# Shaping a minibinder for the zonadhesin VWFD domain

The target is the VWFD domain of rabbit zonadhesin: DQCSIFGGPHYRTFDRFSFGFRGRMTYVLIKTVDELPDGVERLLVQARNKMYPPWNKVFLQEIITTVYGYKVQLQRDLVLVVNNQKMAVPYKPEDRLRVSMQGQRLFLITDFEMVVSFDGRNAAVITLPSMYQGLVRGLCGNYDSDRRNEMMLPNGAITTNVDVFGNSWEVKTEDSV

The starting binder has 63 residues and three helices: GEEEEIQNMKNFSDREYRAALRKYKRKYKYELKNGKGLSKERRKWVKEMLKKVKEVLKILANQ

Co-folded model of the target and the binder:
């Protein structure tokens, strides 16, 4: 199934729940739960937003994917950054993942059928195979085919307030943890 | 005022926002070109607004 971000920003989860959220920071879209079955790769996908003066509209800037020890940033204007270095496209450091450009979109493709795409402006799509069902959390939802529990906070609580949900998944820079 | 109206559009979809800003861009260009009787203050303000609108429209390009 797919999770998408599009102009607004607006989000559509794996379970087809849609919401508008104007958070201006970096947010967790997909984070695997702590205990994963054998054969399921650990994954983190984040969206960085930015509020632009003079009128404070929020725009998507990049999609950040952490997988296989790589940090892959698909950025505005179709720029690829991997492990903090700008890289040329196509990019294939090994058989497990590659990045390509097709039709004015960047595509990160892994060997387990994950695809992350970004048009460099405001539209991102994450495709995640069904083996991740129930194994992920974040603004893309929990991928469990149940819309009633879609807005789950990091602590497992459920909210019906979009702003509480969205703000709960904000990434704090430099791990103030 | 006009800038407040644009600020109230921050909840628009990107497509709606772009369309609205294009209308303001056309309005301001017309006003500068055909604006006999514009005060110096209004003309300066319109020039500044047009610059801002153009900058934001560049952010929205390719949508």
């Amino acid at each position: 199934d797919q999770c998408s971000i599009f102009g607004g920003p607006h989000y559509r989860t794996f379970d087809r729940f849609s919401f508008g959220f104007r958070g201006r920071m970096t947010y967790v879209l997909i984070k695997t739960v702590d205990e994963l079955p054998d054969g399921v790769e650990r994954l983190l996908v984040q969206a960085r937003n930015k509020m632009y003066p003079p009128w404070n509209k929020v725009f998507l800037q990049e999609i950040i994917t952490t997988v296989y020890g790589y940090k892959v940033q698909l950025q505005r204007d179709l720029v690829l950054v991997v492990n903090n270095q700008k890289m040329a496209v196509p990019y294939k450091p090994e058989d497990r993942l590659r990045v390509s450009m097709q039709g004015q979109r960047l595509f990160l493709i892994t060997d387990f059928e994950m695809v992350v795409s970004f048009d460099g402006r405001n539209a991102a799509v994450i495709t995640l195979p069904s083996m991740y069902q129930g194994l992920v959390r974040g603004l893309c939802g929990n991928y469990d085919s149940d819309r009633r529990n879609e807005m789950m906070l990091p602590n497992g609580a459920i909210t019906t307030n979009v702003d509480v949900f969205g703000n709960s998944w904000e990434v704090k820079t430099e791990d103030s943890v | 005022g006009e800038e407040e109206e644009i600020q109230n559009m921050k909840n628009f979809s990107d497509r709606e926002y772009r369309a609205a800003l294009r209308k303001y861009k056309r309005k301001y260009k017309y006003e500068l070109k055909n604006g006999k009787g514009l005060s110096k203050e209004r003309r300066k303000w319109v020039k500044e607004m047009l610059k801002k609108v153009k900058e934001v429209l560049k952010i929205l390009a390719n949508q």

The site combines strands and loops. One stretch of the target supplies Tyr52, Pro53, Pro54, Trp55, Asn56, Lys57 and Phe59, and around it lie Gly7, Gly8, His10, Arg22, Arg76, Asp77, Arg121 and Asn122.

All structures and outcomes here are model predictions, not experimental measurements. Each mutant is built from and compared with the working design, the best so far. At first that is the starting binder, which the model cannot place confidently on the target.

## Helix 1 and its neighbors

What do Phe12Asp and Ala61Glu do? They add acids to the binder's first loop and helix 3, where neither original residue has a reliable contact.

Prediction: The mutant is about as likely to bind, by the model. Its placement stays uncertain, and the starting sequence is kept.

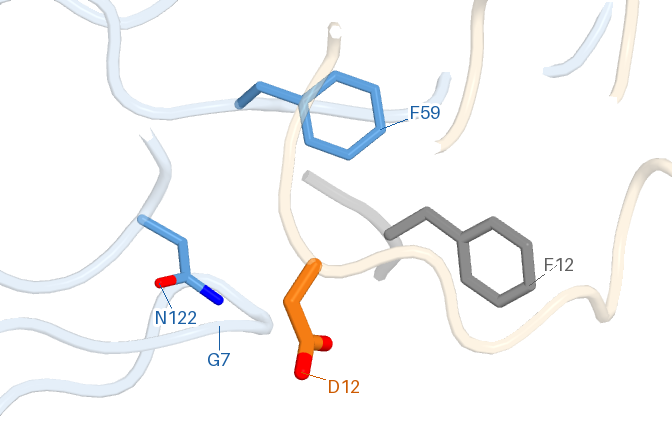
Phe12Asp near target Gly7, Phe59 and Asn122, with the old binder laid onto the new pose, the old side chain gray, the new one orange and target residues blue. The close-ups each come from a single predicted structure, whose polar contacts are dashed; some don't hold up in repeat predictions, and the text doesn't count them.

How about Lys10Glu with Asn11Ser? These reverse a charge and shorten a polar side chain in helix 1, again without known partners.

Prediction: This pair is probably a poorer predicted binder and is dropped. No dependable pose emerges to explain why.

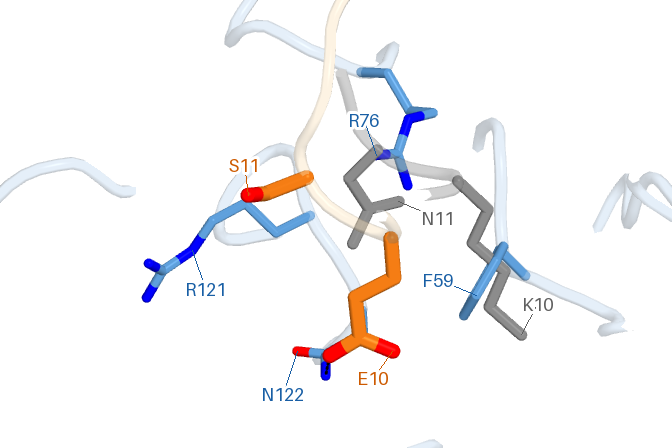
Lys10Glu and Asn11Ser, overlaid on the new pose, near target Phe59, Arg76, Arg121 and Asn122.

What follows from Glu3Val and Lys52Asp? Helix 1 loses an acid and helix 3 trades a base for one, at positions with no established contacts.

Prediction: The change is computed to be probably unfavorable. The binder still has no clear placement, so the cause is unknown.

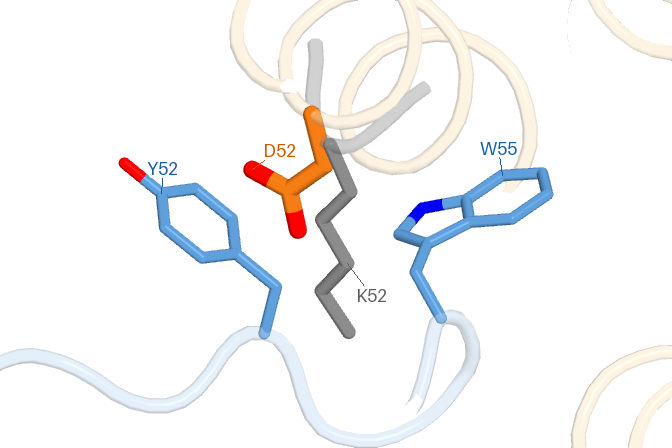
Lys52Asp, overlaid on the new pose, near target Tyr52 and Trp55.

What about Lys10Gln with Tyr17Met? Neither old residue has a defined partner; the mutations remove a charge from helix 1 and put a flexible, nonpolar chain on helix 2.

Prediction: The mutant is predicted to bind better and becomes the working design. In the pose that now appears, Gln10 rests against target Asn56 and makes a backbone-to-backbone hydrogen bond with Trp55. Met17 lies against target Trp55 and Lys57. Methionine plausibly suits the indole ring and lysine's hydrocarbon stem, though either mutation could be responsible.

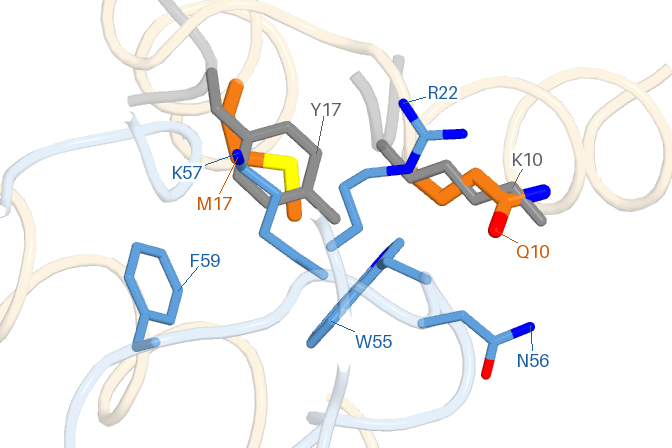
Lys10Gln and Tyr17Met with target Arg22, Trp55, Asn56, Lys57 and Phe59.

## Around target Trp55, Lys57 and Phe59

What happens with Met17Phe, which puts a ring where methionine meets target Trp55 and Lys57?

Prediction: It is predicted to bind about equally well, so Met17 stays. Phe17 keeps both contacts and reaches target Phe59. Elsewhere, binder Gln10 gains target Arg22 but loses its backbone bond to Trp55, so gains and losses may cancel.

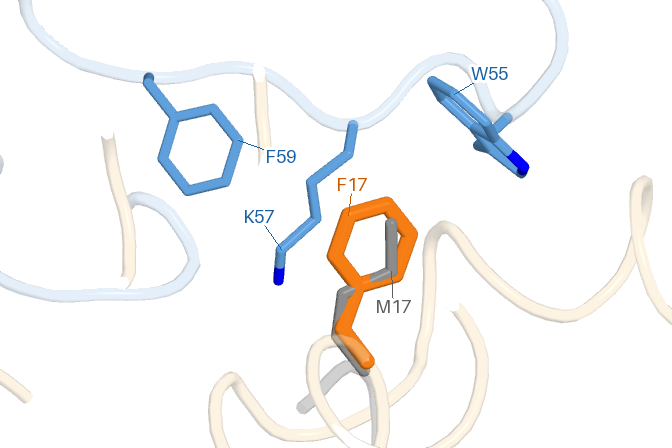
Met17Phe with target Trp55, Lys57 and Phe59.

And the same swap in helix 1, Met9Phe? The binder's Met9 sits against target Trp55.

Prediction: This mutant is less likely to bind, by the model. Phe9 still touches Trp55 and adds a backbone hydrogen bond to it, but binder Ile6, Gln10 and Asn11 lose contacts with target Trp55, Asn56 and Arg22, respectively. The rigid ring may displace its neighbors.

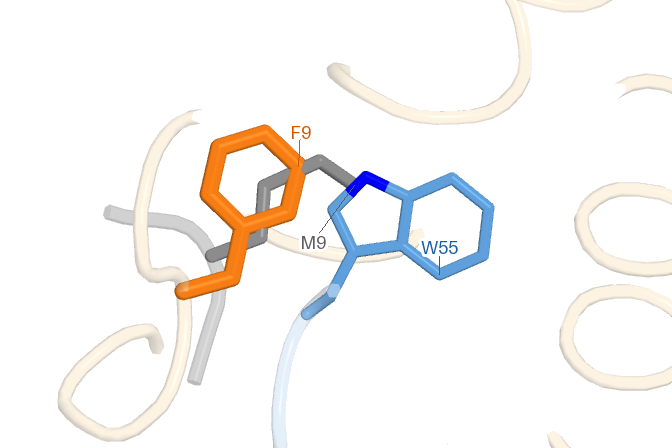
Met9Phe with target Trp55.

How do Asn11Asp and Ile59Arg fare? Binder Asn11 hydrogen-bonds to target Arg22, while Ile59 nestles among target Tyr52, Phe59, Arg121 and Asn122.

Prediction: The result is a far poorer predicted binder, with no trustworthy pose. An arginine near target Arg121 could be repelled, but the change at position 11 may matter too.

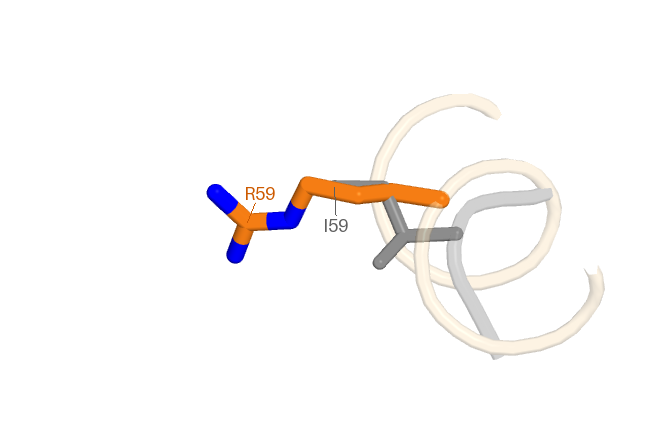
Ile59Arg, overlaid on the new pose, with no target residue close enough to draw.

What if Met17Phe comes with Phe12Met? The backbone of binder Phe12 hydrogen-bonds to target Lys57, and Met17 touches Trp55 and Lys57.

Prediction: Together they are computed to be slightly favorable, and both enter the working design. Phe17 spans target Trp55, Lys57 and Phe59, Met12 only grazes Lys57, and Gln10 loses its backbone bond to Trp55. Since Met17Phe alone changes little, Phe12Met seems to contribute, alone or in combination, though its contacts do not show how.

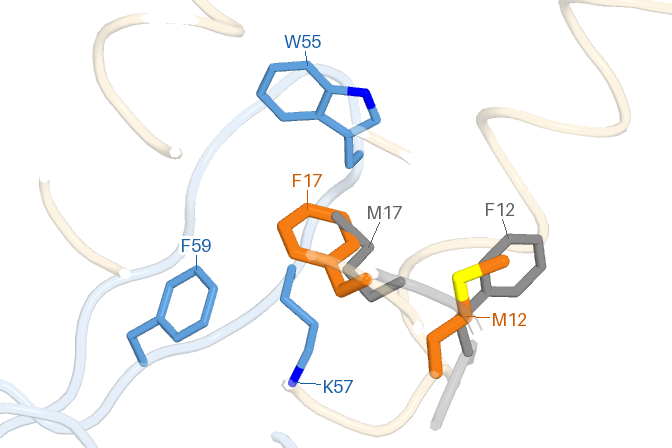
Met17Phe and Phe12Met with target Trp55, Lys57 and Phe59.

What comes of Phe17Gln with Ile59Trp? Binder Phe17 covers target Trp55, Lys57 and Phe59, and Ile59 now leans on target Tyr52 and Arg76.

Prediction: The mutant is predicted to bind far worse, and its placement becomes uncertain. Polar glutamine may cover the aromatic patch poorly, tryptophan may crowd helix 3, or both.

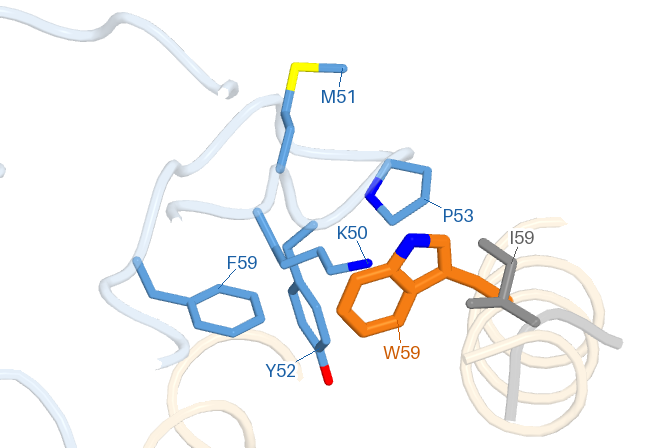
Ile59Trp, overlaid on the new pose, near target Lys50, Tyr52, Pro53 and Phe59.

## The binder's first loop and the helices nearby

How does the binder take Asn11Thr and Met12Tyr? Its Asn11 hydrogen-bonds to target Arg22, while Met12 just brushes Lys57.

Prediction: By the model, it is much less likely to bind, and no reliable pose remains. Branched threonine might break the Arg22 bond, or tyrosine might reshape the loop; the effects cannot be separated.

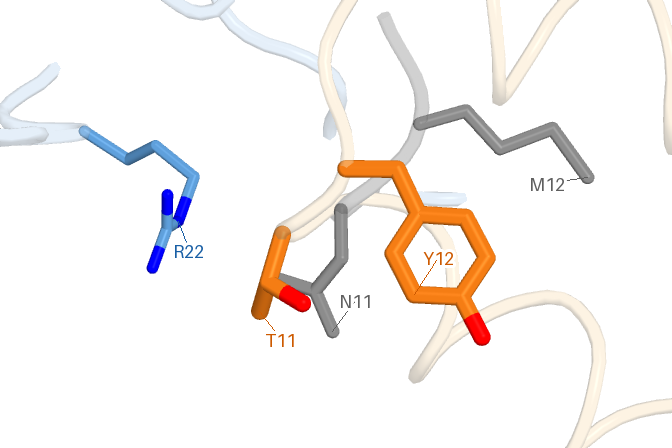
Asn11Thr and Met12Tyr with target Arg22.

What about Asp14Gln and Val53Arg? Binder Asp14 touches target Gly7 and Phe59, forms a salt bridge with Lys57 and hydrogen-bonds to Asn122. Binder Val53 contacts target Trp55.

Prediction: These mutations are computed to be strongly unfavorable, leaving the binder without a settled position. Losing the acid's charge and forcing a long, charged chain into valine's place are both plausible causes.

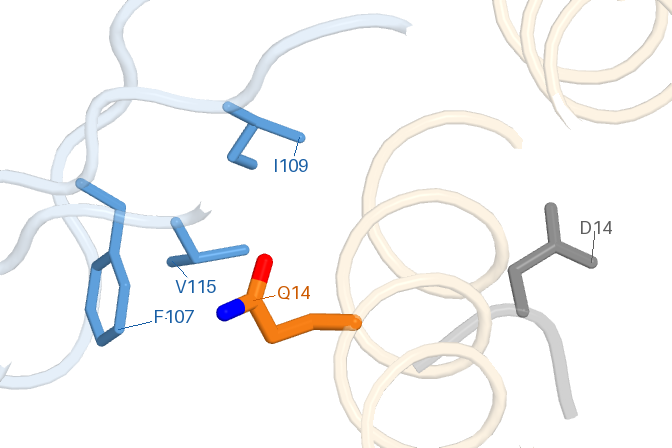
Asp14Gln, overlaid on the new pose, near target Phe107, Ile109 and Val115.

Where do Ser13Glu and Ile59Tyr lead? Binder Ser13 hardly reaches target Lys57, and Ile59 meets Tyr52 and Arg76.

Prediction: The mutant is a comparable predicted binder and is not adopted. Glu13 hydrogen-bonds to target His10. Tyr59 lies against target Phe59, Arg76 and Arg121 and bonds to the backbones of Leu60 and Arg121. Binder Val56 loses Trp55, however, which may offset these additions.

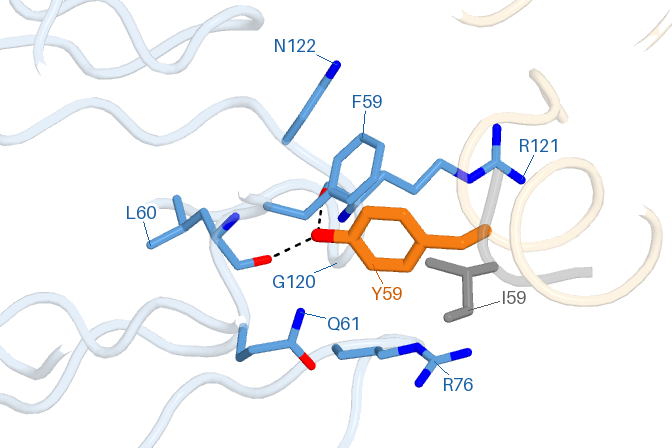
Ile59Tyr with target residues including Phe59, Leu60, Arg76 and Arg121.

## The helices facing target Trp55 and Arg22

What is the effect of Gln10Tyr with Phe17Leu? Binder Gln10 touches target Asn56, and Phe17 lies across Trp55, Lys57 and Phe59.

Prediction: This is a much poorer predicted binder, which the model cannot dock with confidence. Leucine may lack the reach of methionine or phenylalanine, or tyrosine may be too bulky at position 10.

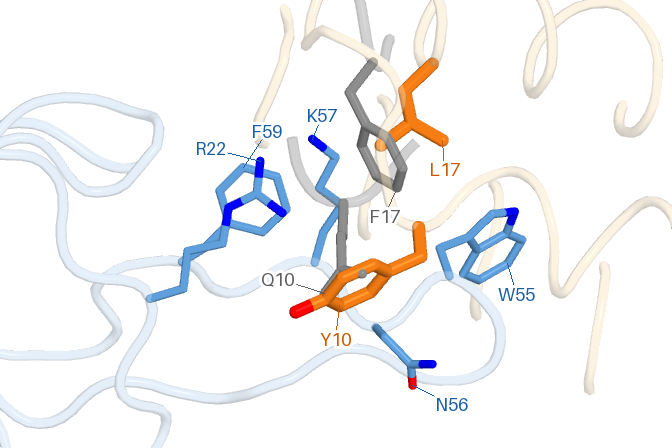
Gln10Tyr and Phe17Leu with target Arg22, Trp55, Asn56, Lys57 and Phe59.

And Met9Gln with Phe17Tyr? Both old residues contact target Trp55, with Phe17 also meeting Lys57 and Phe59.

Prediction: The pair is predicted to bind far worse, and the defined pose is lost. Both mutations bring polar groups to a largely nonpolar contact, where shedding water could be costly. Tyr17 also occurs in the unplaced starting binder, which is suggestive but does not isolate it.

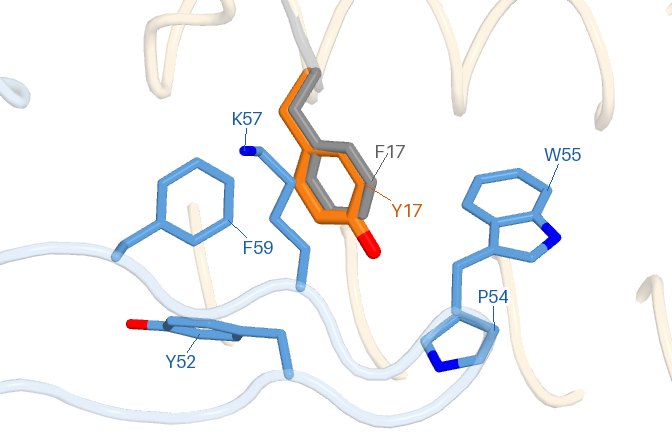
Phe17Tyr, overlaid on the new pose, near target Tyr52, Pro54, Trp55, Lys57 and Phe59.

What do Ile6Tyr and Ile59Gln change? Binder Ile6 rests on target Pro54 and Trp55, and Ile59 on Tyr52 and Arg76.

Prediction: They are computed to be roughly neutral, so both isoleucines stay. Tyr6 keeps the same partners, while Gln59 touches target Tyr52 and hydrogen-bonds to Lys50. Binder Met49 and Lys52 lose contact with Trp55. Both mutated positions appear to allow some variety.

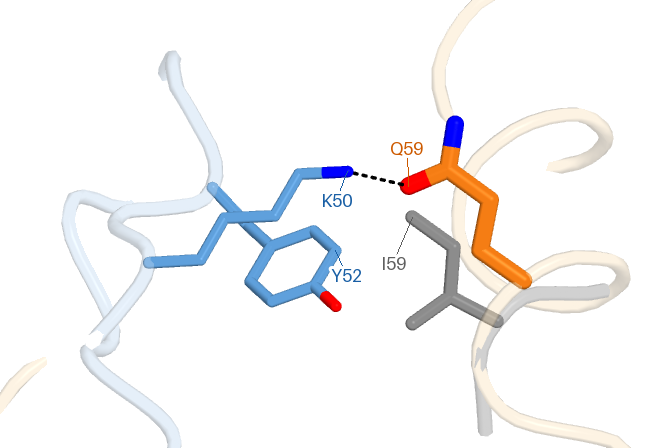
Ile59Gln with target Lys50 and Tyr52.

How about two leucines, Ile6Leu and Gln10Leu? The old residues touch target Pro54 and Trp55, and Asn56, respectively.

Prediction: The mutant is about as likely to bind, by the model, and is set aside. Leu6 keeps isoleucine's contacts. Leu10 lies against target Arg22 and Lys57, bonding to the latter through its backbone, while binder Asp14 loses its salt bridge to Lys57. The trade seems even.

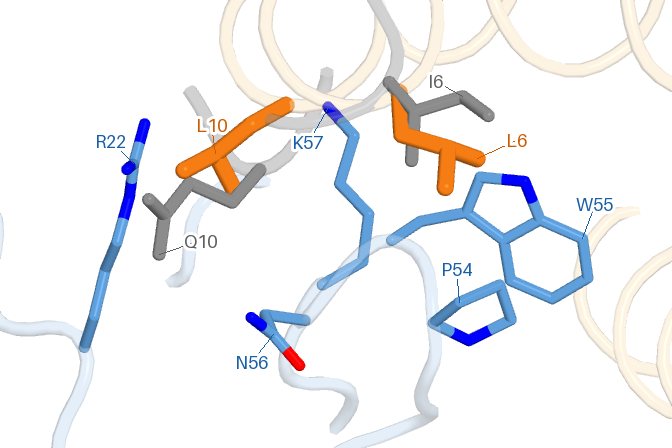
Gln10Leu and Ile6Leu with target Arg22, Pro54, Trp55, Asn56 and Lys57.

What does Gln10Glu do alone? It turns the amide beside target Asn56 into an acid of nearly the same shape.

Prediction: It is predicted to bind far better and becomes the working design. Glu10 keeps Asn56, and its backbone hydrogen-bonds to target Arg22 and Lys57. Binder Ile59 gains a backbone bond to Asn122, although Asp14 loses its salt bridge and Ile6 and Met49 leave Trp55. A negative charge probably suits the two basic target residues. The earlier Lys10Glu shows no such benefit, but it comes with Asn11Ser in a binder lacking a settled pose.

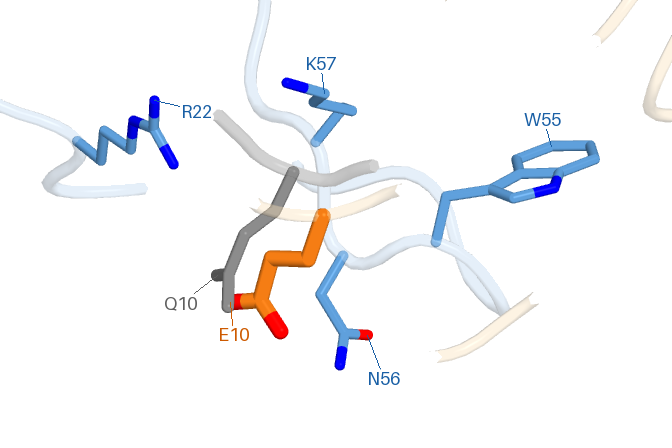
Gln10Glu with target Arg22, Trp55, Asn56 and Lys57.

What of Asn8Arg and Tyr24Phe, in helices 1 and 2? Neither old residue touches the target consistently.

Prediction: The mutant is a slightly better predicted binder, and both mutations are kept. Neither new residue makes a lasting target contact, so the interface does not explain the gain.

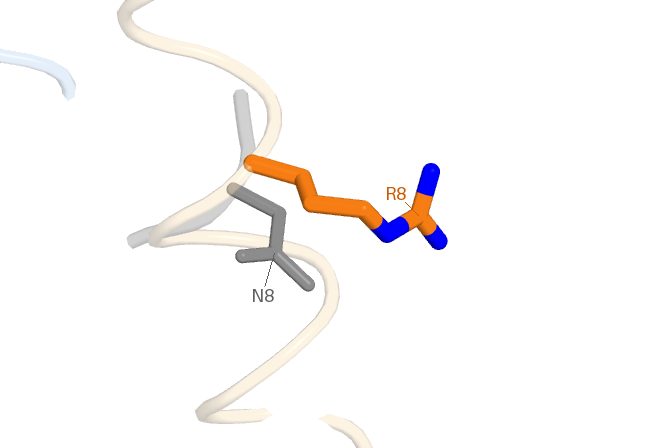
Asn8Arg, with no target residue close enough to draw.

## The whole interface

The best design overall carries Asn8Arg, Lys10Glu, Phe12Met, Tyr17Phe and Tyr24Phe: GEEEEIQRMENMSDREFRAALRKFKRKYKYELKNGKGLSKERRKWVKEMLKKVKEVLKILANQ

It has a confidently modelled interface and is predicted to bind far better than the starting binder.

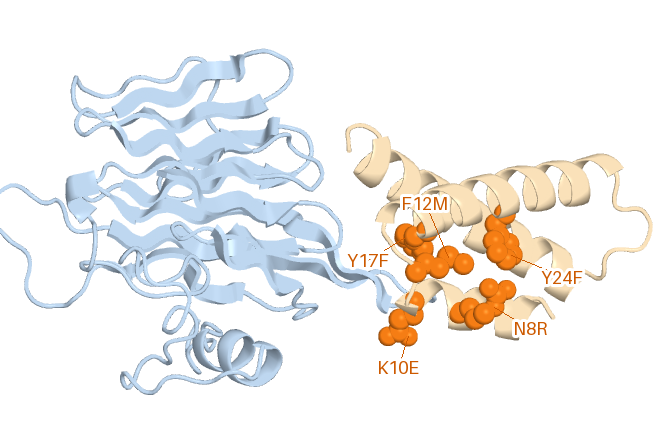
The final complex, with the target pale blue, the binder pale orange and side chains that differ from the start as orange spheres.

The predictions favor a mostly nonpolar cradle for target Trp55, built from binder Met9, Phe17, Leu21, Lys52, Val53 and Val56. Position 17 suits phenylalanine or methionine, and position 9 prefers methionine to phenylalanine. Binder Phe17, Val56, Ile59 and Leu60 also cover target Phe59.

Beside this patch, they favor acids. Glu10, the clearest single gain, forms a salt bridge with target Arg22 in the final model, while Asp14 hydrogen-bonds to target His10 and the backbone of Gly8. Binder positions 6 and 59 look more permissive: isoleucine serves at both, with tyrosine or leucine tolerated at 6 and tyrosine or glutamine at 59.

The predictions argue against replacing binder Asn11 or Asp14, and against glutamine at 9, tyrosine at 10 or 12, glutamine, leucine or tyrosine at 17, arginine at 53, and arginine or tryptophan at 59. Each of those warnings comes from paired mutations, so individual blame is uncertain. Overall, the model favors close nonpolar packing on target Trp55 and Phe59, with a negative charge beside Arg22 and Lys57.